Student: The target is a bacterial CARD domain-containing protein: MEQREIELIEQLVGQDSEINALWNQHNEFKKLIDKMEAKSYLSDTETQEVKELKKKKLAGKTKLQALLDKHK

The starting binder is a nanobody, numbered sequentially along its chain: QVQLQESGGGLVQAGSSLRLACAATGSFFYLLRMGWYRQAPGKQRGMVAIIASSGGADYADSVKGRFTISRDNAKNTVYLQMNSLKPEDTATYYCHARALVQSGSSYSLEDYWGQGTQVTVSS

Predicted complex (target, then binder):
């Protein structure tokens, strides 16, 4: 996300519970993904889990961006 | 928290078939993986078959071609079709799930296990 979008999100999290929840979810999924990808080796199972988490993170990011577009 | 309930075990003759089922209930955001593990007396618990939510499956070499794992995501249920059973398949079969769970604002990946169902294959 662009820095301007992050700044808009941070202004809106106190006002919009859906934006707050999606922003929190985005940051939480990023932490889980980063932790898994920091390992020197991922099993086939772990690699598939990362792909599934990335798909969920992308879906949440897309919904968040649509909500932000309403404030532009 | 997630609860897993297995069913379908029993005592059968070699060459027979059984179908195990496991239903997940409780609070979770997403079930990333479900599967079956087994443990015979005096041995470590080992993977039998696992399946991702996308349908990708993986099997232990000892069961390939005989066992088939499947999953009904709408029912949060995983199945194990066990054909051509052998005495070596005798074990307690445990359902496993790897879940993405939400507690307040926190998300975590957690592992859950069923209580186990006995499969006994006589010669």
């Amino acid at each position: 996300m662009e820095q301007r979008e992050i700044e808009l999100i941070e202004q809106l999290v106190g006002q919009d519970s859906e934006i707050n929840a999606l922003w929190n979810q985005h940051n939480e999924f990023k932490k889980l993904i980063d932790k898994m990808e920091a390992k020197s080796y991922l099993s086939d199972t772990e690699t598939q889990e990362v792909k599934e988490l990335k798909k969920k993170k992308l879906a949440g990011k897309t919904k968040l961006q649509a909500l932000l577009d309403k404030h532009k | 928290q997630v609860q897993l309930q297995e069913s379908g075990g029993g005592l059968v003759q070699a060459g027979s078939s059984l179908r195990l089922a496991c239903a997940a209930t409780g609070s979770f955001f997403y079930l990333l993986r479900m599967g079956w593990y087994r443990q015979a007396p005096g041995k470590q618990r080992g993977m039998v078959a696992i399946i991702a939510s996308s349908g990708g499956a993986d099997y232990a070499d000892s069961v390939k071609g005989r066992f088939t794992i499947s999953r009904d995501n709408a029912k949060n249920t995983v199945y194990l079709q066990m054909n051509s059973l052998k005495p070596e398949d005798t074990a307690t079969y445990y359902c496993h799930a790897r879940a993405l769970v939400q507690s307040g604002s926190s998300y975590s990946l957690e592992d859950y296990w069923g209580q186990g169902t006995q499969v006994t294959v006589s010669s």

Tutor: Every structure and binding outcome here comes from computation, and nothing has been measured.

Student: What does Ile50→Leu + Gly56→Gln + Ser106→Met do to the nanobody?

Tutor: It is predicted to be harmless but no improvement, so the starting design remains the parent. In CDR2, Leu50 only grazes target Thr45, which Ile50 packs against, while Gln56 adds packing on target Asp44 and Gln48. A loss and a gain may cancel. In CDR3, Met106 skims target Glu28 just as serine does.

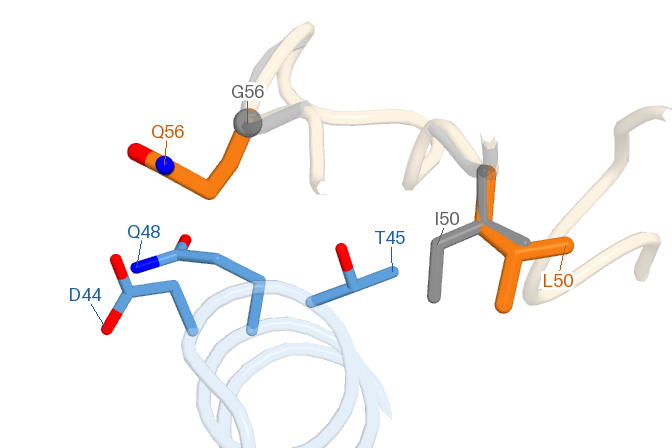
Gly56→Gln and Ile50→Leu near target Asp44, Thr45 and Gln48, with old side chains gray, new ones orange and target residues blue. In every panel, a dashed line is a polar contact in that particular model; the text follows the consensus of the predictions, so the two can differ.

Student: And Leu32→Phe + Arg33→Ile + Ala52→Met?

Tutor: That mutant is a far poorer predicted binder, with no reliable placement on the target. In the parent's CDR1, Leu32 rests on target Glu49 and Leu53, and Arg33 packs on Thr45 and forms a salt bridge with Glu49. Ala52 in CDR2 brushes target Gln48. Extra bulk could crowd this patch, but no single change can be blamed.

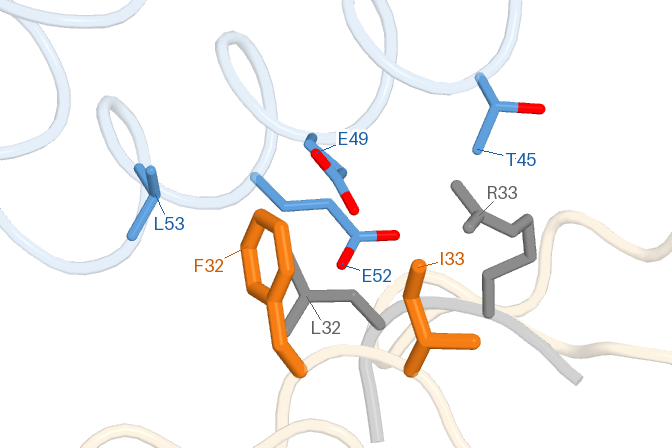
Leu32→Phe and Arg33→Ile beside target Thr45, Glu49, Glu52 and Leu53.

Student: How about Arg98→Gly + Tyr107→Pro + Ser108→Ala, all in CDR3?

Tutor: The combination is predicted to impair binding severely, and the pose becomes uncertain. Arg98 normally pairs with target Glu49. Tyr107 lies against target Gln25, Glu28 and Phe29, hydrogen-bonding to Gln25 and, through backbone, to Glu28. Ser108 hardly reaches target Leu32. Glycine removes a charge, and proline removes both an aromatic ring and a backbone NH; either might matter.

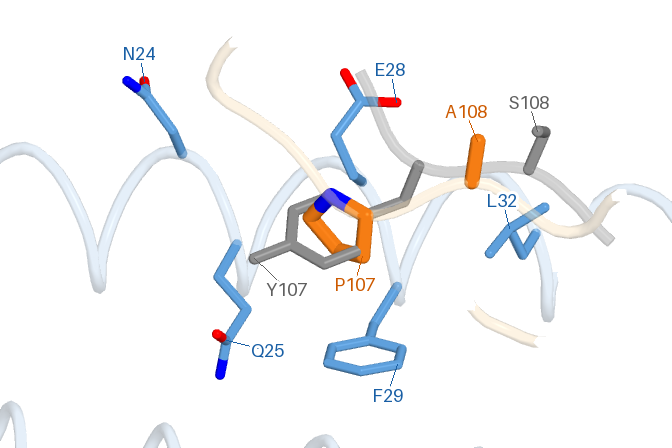
Tyr107→Pro and Ser108→Ala near target Gln25, Glu28, Phe29 and Leu32.

Student: What about Tyr107→Leu alone?

Tutor: It is inferior by the score. Leucine keeps the backbone bond to target Glu28 and the packing on Glu28 and Phe29, but loses the hydrogen bond and packing with Gln25. The binder's own Phe29 now touches that glutamine, apparently without compensating. Hydrophobic bulk seems to do only part of tyrosine's job.

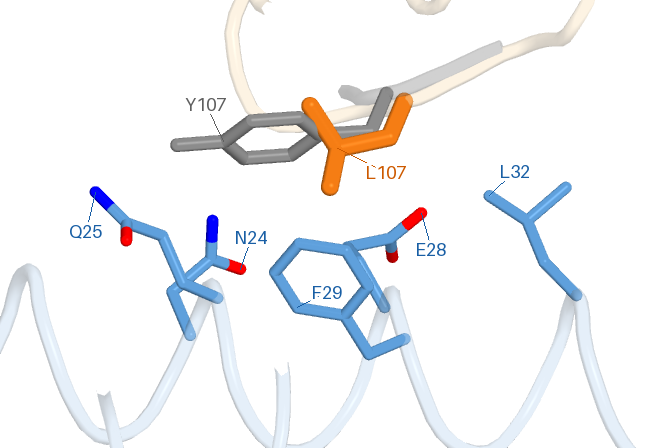
Tyr107→Leu facing target Gln25, Glu28 and Phe29.

Student: What happens with Arg33→Ser?

Tutor: This gives a better predicted binder, which becomes the parent. Serine trades the salt bridge with target Glu49 and the packing on Thr45 for a hydrogen bond and close contact with Glu49. Binder Leu109 gains target Met36, although binder Leu32 leaves target Leu53 and Asp58 sits near the similarly charged target Asp44. Perhaps the shorter side chain lets the surfaces settle differently.

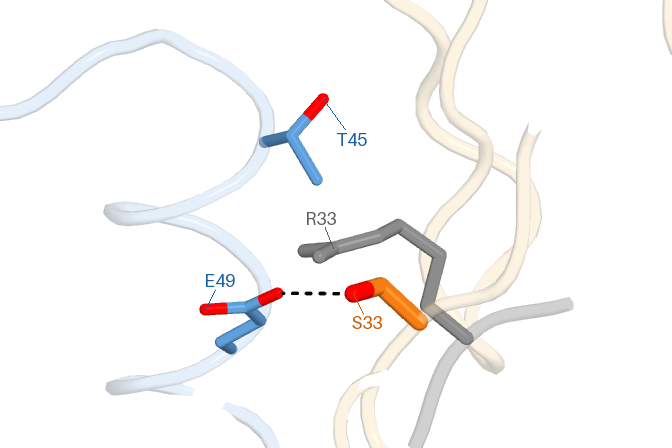
Arg33→Ser beside target Thr45 and Glu49.

Student: From that parent, what does Tyr30→Phe + Ser33→Arg + Asp58→Glu give?

Tutor: The set is computed to be neutral and is not kept. Phe30 in CDR1 packs on target Glu52 and Lys56 but lacks the hydroxyl that bonds to Glu52. Arg33 restores its salt bridge to target Glu49. Glu58 in CDR2 still hydrogen-bonds to target Thr45, loses the bond to its backbone, and avoids Asp44. These effects may offset one another.

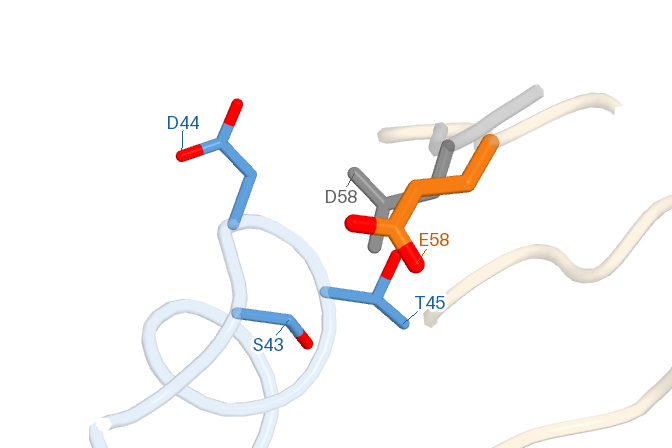
Asp58→Glu near target Ser43, Asp44 and Thr45.

Student: And Tyr30→Trp + Ser54→Tyr + Ser105→His?

Tutor: Together they are predicted to be very harmful, leaving no trustworthy pose. The parent's Tyr30 bonds to target Glu52 and leans on Lys56, Ser54 in CDR2 skims Gln48 and Glu52, and Ser105 in CDR3 has a backbone hydrogen bond with Asn24. Every replacement is larger, so crowding is plausible, though its location is unclear.

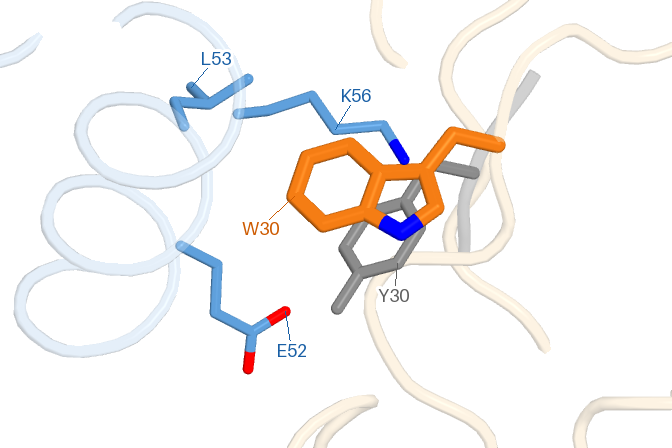
Tyr30→Trp beside target Glu52, Leu53 and Lys56.

Student: How does Tyr30→Phe + Ser54→Asn + Asp58→Glu compare?

Tutor: It is level with the parent by the score, so the parent stays. Phe30 keeps target Lys56 but drops the bond to Glu52. Asn54 hydrogen-bonds to target Gln48 and packs on Glu52, while Glu58 retains the bonds to Thr45 away from Asp44. The tyrosine hydroxyl seems dispensable, at least in this company.

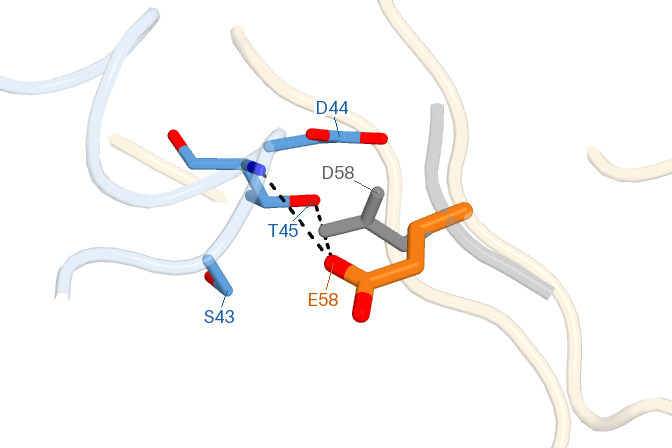
Asp58→Glu with target Ser43, Asp44 and Thr45.

Student: What about Leu109→Val in CDR3?

Tutor: The change is predicted to be harmless, without benefit, and is set aside. The shorter valine still packs on target Leu32 but no longer reaches Met36, suggesting that the methionine contact contributes little.

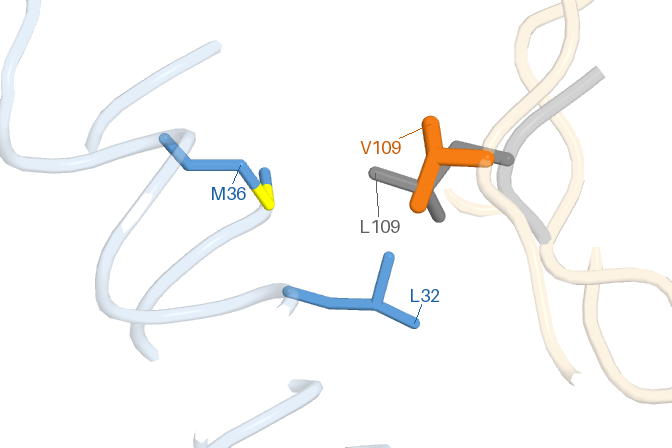
Leu109→Val near target Leu32 and Met36.

Student: And Leu32→Lys on the binder?

Tutor: It is computed to be strongly unfavorable, and no dependable pose emerges. The leucine packs against target Glu49, so a positive charge might look attractive. However, a glutamate also has a nonpolar stem, and leucine may cover it in a way that flexible, charged lysine cannot.

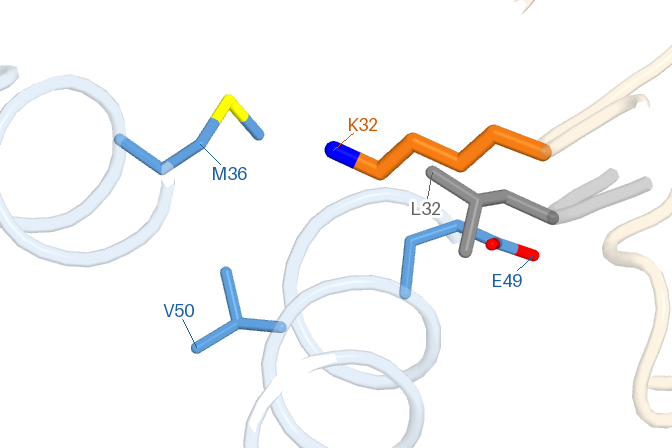
Leu32→Lys near target Met36, Glu49 and Val50.

Student: What does Arg98→Asn do?

Tutor: It makes a much poorer predicted binder that cannot be placed with confidence. In this parent, Arg98 packs against target Glu49. Asparagine is shorter and uncharged, so reach, positive charge or both probably matter beside this acidic residue.

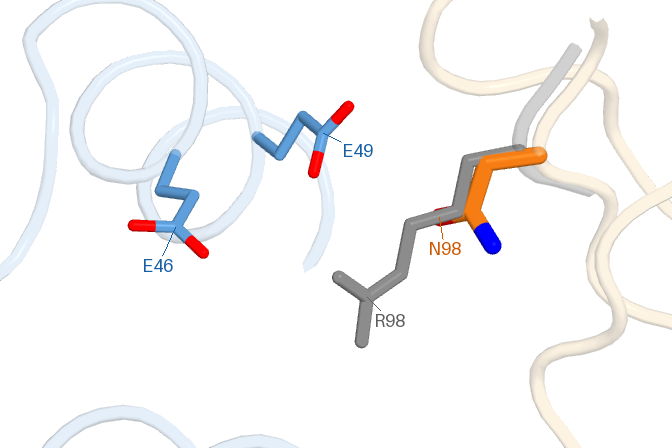
Arg98→Asn near target Glu46 and Glu49.

Student: How about Leu32→Ile + Arg98→His + Tyr107→Met?

Tutor: That mutant is far inferior by the score, with its pose in doubt. It alters the leucine and arginine that pack on target Glu49 and removes the tyrosine bonded to Gln25. Each position is sensitive alone, so this does not tell us whether isoleucine by itself would be tolerated.

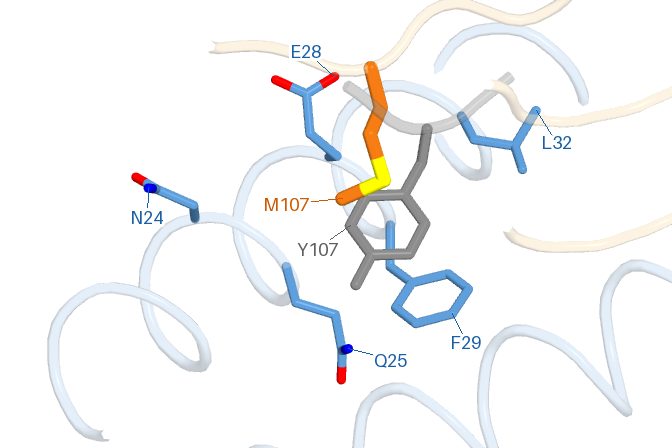
Tyr107→Met facing target Gln25, Glu28 and Phe29.

Student: And Leu32→Gly + Leu100→Phe + Ser105→Tyr?

Tutor: These are predicted to impair binding greatly, again without a credible pose. Glycine removes the side chain covering target Glu49. The aromatic rings replace CDR3's Leu100, which packs on target Phe29, and Ser105, which has a backbone bond with Asn24. A gap or crowding could be responsible.

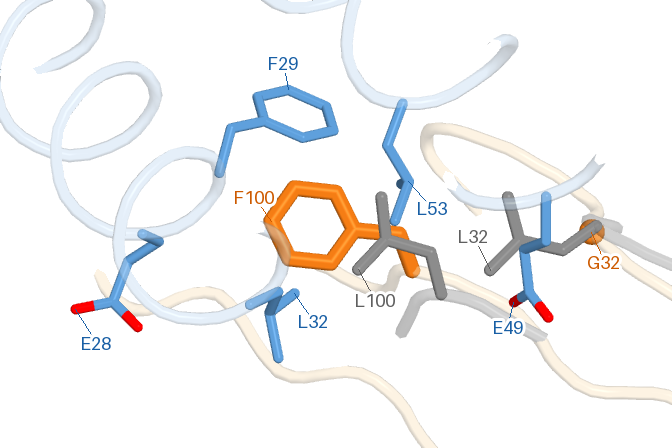
Leu100→Phe and Leu32→Gly near target Phe29, Leu32, Glu49 and Leu53.

Student: What is the result of Tyr107→His?

Tutor: It is predicted to be very harmful, and the pose is unresolved. Histidine is aromatic and can hydrogen-bond, but it is smaller and more polar. It may neither reach target Gln25 nor pack as well on Glu28 and Phe29, whereas leucine, in the earlier parent, at least keeps that packing.

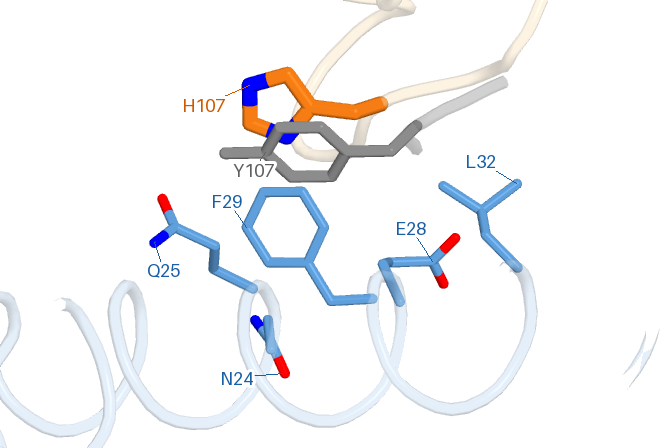
Tyr107→His beside target Gln25, Glu28 and Phe29.

Student: What about Gly56→Val?

Tutor: Valine is predicted to improve binding and is carried forward. Where glycine scarcely meets target Gln48, valine packs on both Gln48 and Asp44, and binder Ala52 gains contact with Thr45. It probably fills spare room. Glutamine reaches the same residues without a net gain, but comes with other changes in a different parent.

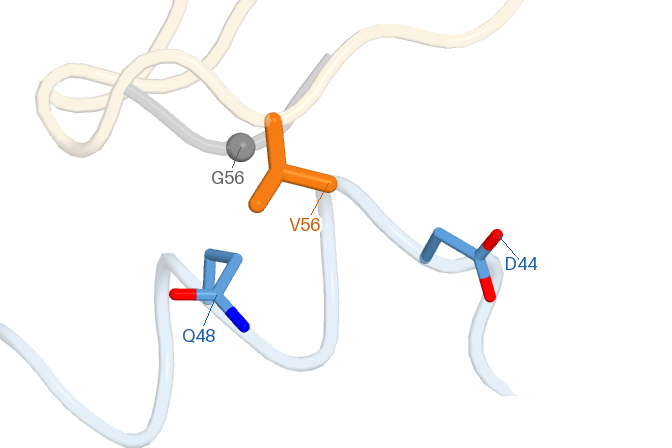
Gly56→Val near target Asp44 and Gln48.

Student: And Asp58→Glu + Ser106→Arg + Leu109→Ile on that parent?

Tutor: The trio is computed to be favorable, making this the new parent. Glu58 keeps the bonds to target Thr45, adds one to Ser43 and avoids the negative charge of Asp44. Arg106 only skims target Glu28, Ile109 covers Leu32 and Met36 as leucine does, and binder Val56 loses Asp44. The credit cannot be assigned to one change.

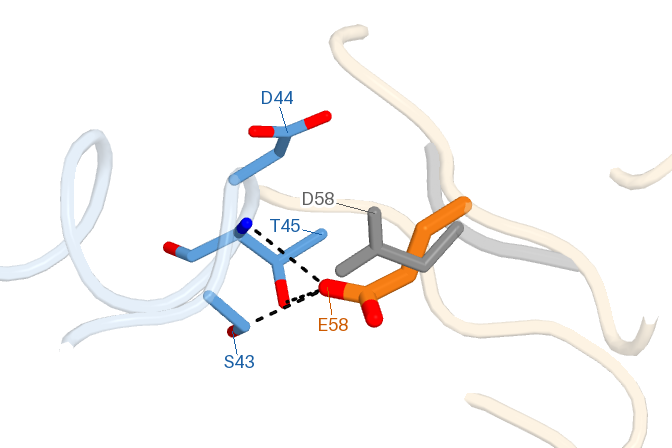
Asp58→Glu beside target Ser43, Asp44 and Thr45.

Student: How does Gln102→Arg fare?

Tutor: It is an equally good predicted binder and is not adopted. Neither side chain at this CDR3 position touches the target consistently, so the added charge probably has no partner.

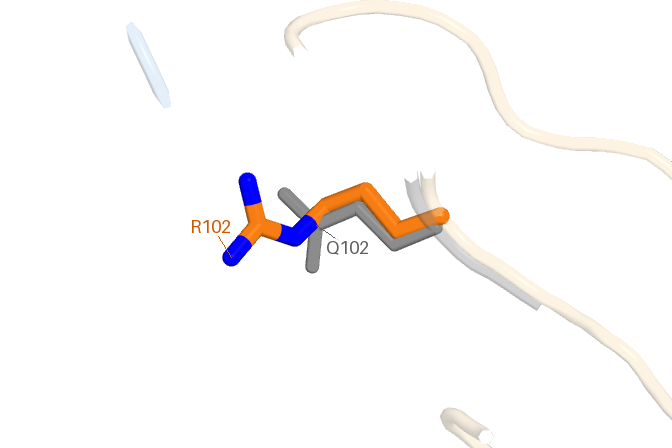
Gln102→Arg, with no target residue near enough to be drawn.

Student: What about Glu58→Asp?

Tutor: The reversal is computed to be neutral, and glutamate stays. Aspartate also bonds to target Ser43 and Thr45. It sits near Asp44 again, while binder Val56 regains packing there. So the longer acid alone probably does not explain the trio's gain.

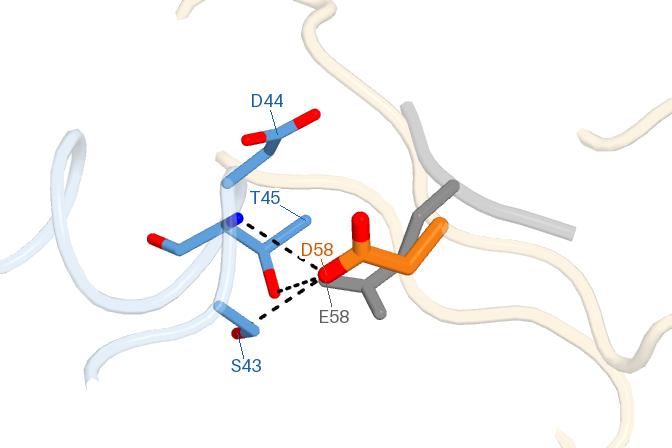
Glu58→Asp near target Ser43, Asp44 and Thr45.

Student: And Leu32→Arg on the binder?

Tutor: It is a far poorer predicted binder, despite forming a salt bridge with target Glu49 and packing on Met36. Binder Ser33 gains a backbone bond with Glu49 but stops packing on it, Tyr30 loses its bond to target Glu52, and Glu58 loses Ser43. As with lysine, a long charged chain seems to fit badly here.

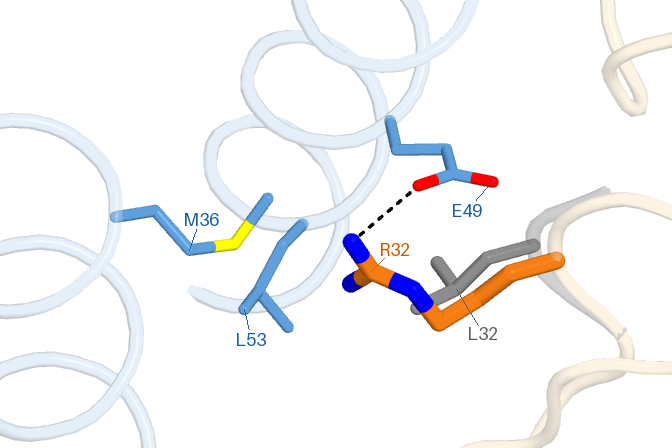
Leu32→Arg among target Met36, Glu49 and Leu53.

Student: Which design is best overall?

Tutor: The one carrying Arg33→Ser + Gly56→Val + Asp58→Glu + Ser106→Arg + Leu109→Ile. It is a far better predicted binder than the start, with a confidently modelled interface: QVQLQESGGGLVQAGSSLRLACAATGSFFYLLSMGWYRQAPGKQRGMVAIIASSGVAEYADSVKGRFTISRDNAKNTVYLQMNSLKPEDTATYYCHARALVQSGSRYSIEDYWGQGTQVTVSS

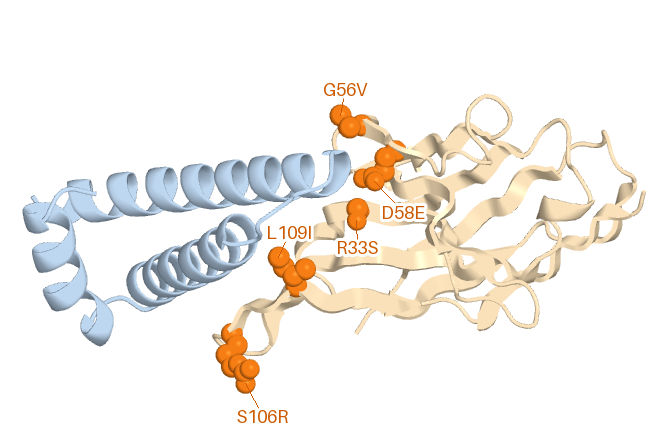
The final complex, with the target pale blue, the binder pale orange and side chains that differ from the start as orange spheres.

Student: What does this target want from a binder?

Tutor: The predictions favor surrounding target Glu49 with a nonpolar Leu32, a small polar Ser33 and a long, positive Arg98. They favor Tyr107 against target Gln25, Glu28 and Phe29, supplying both a broad ring and a hydrogen bond. Binder Phe29 and Leu100 also cover target Phe29, though neither is tested alone.

In CDR2, they favor compact Val56 against target Gln48 and accept either acid at 58 for bonding to Ser43 and Thr45. Tyrosine or phenylalanine at binder position 30 can meet target Lys56, and an aliphatic residue at 109 suits target Leu32.

They disfavor lysine or arginine at binder position 32, asparagine at 98, leucine or histidine at 107, and enlarging several contact residues at once. Even on this acidic surface, an extra salt bridge seems worthwhile only when the side chain fits.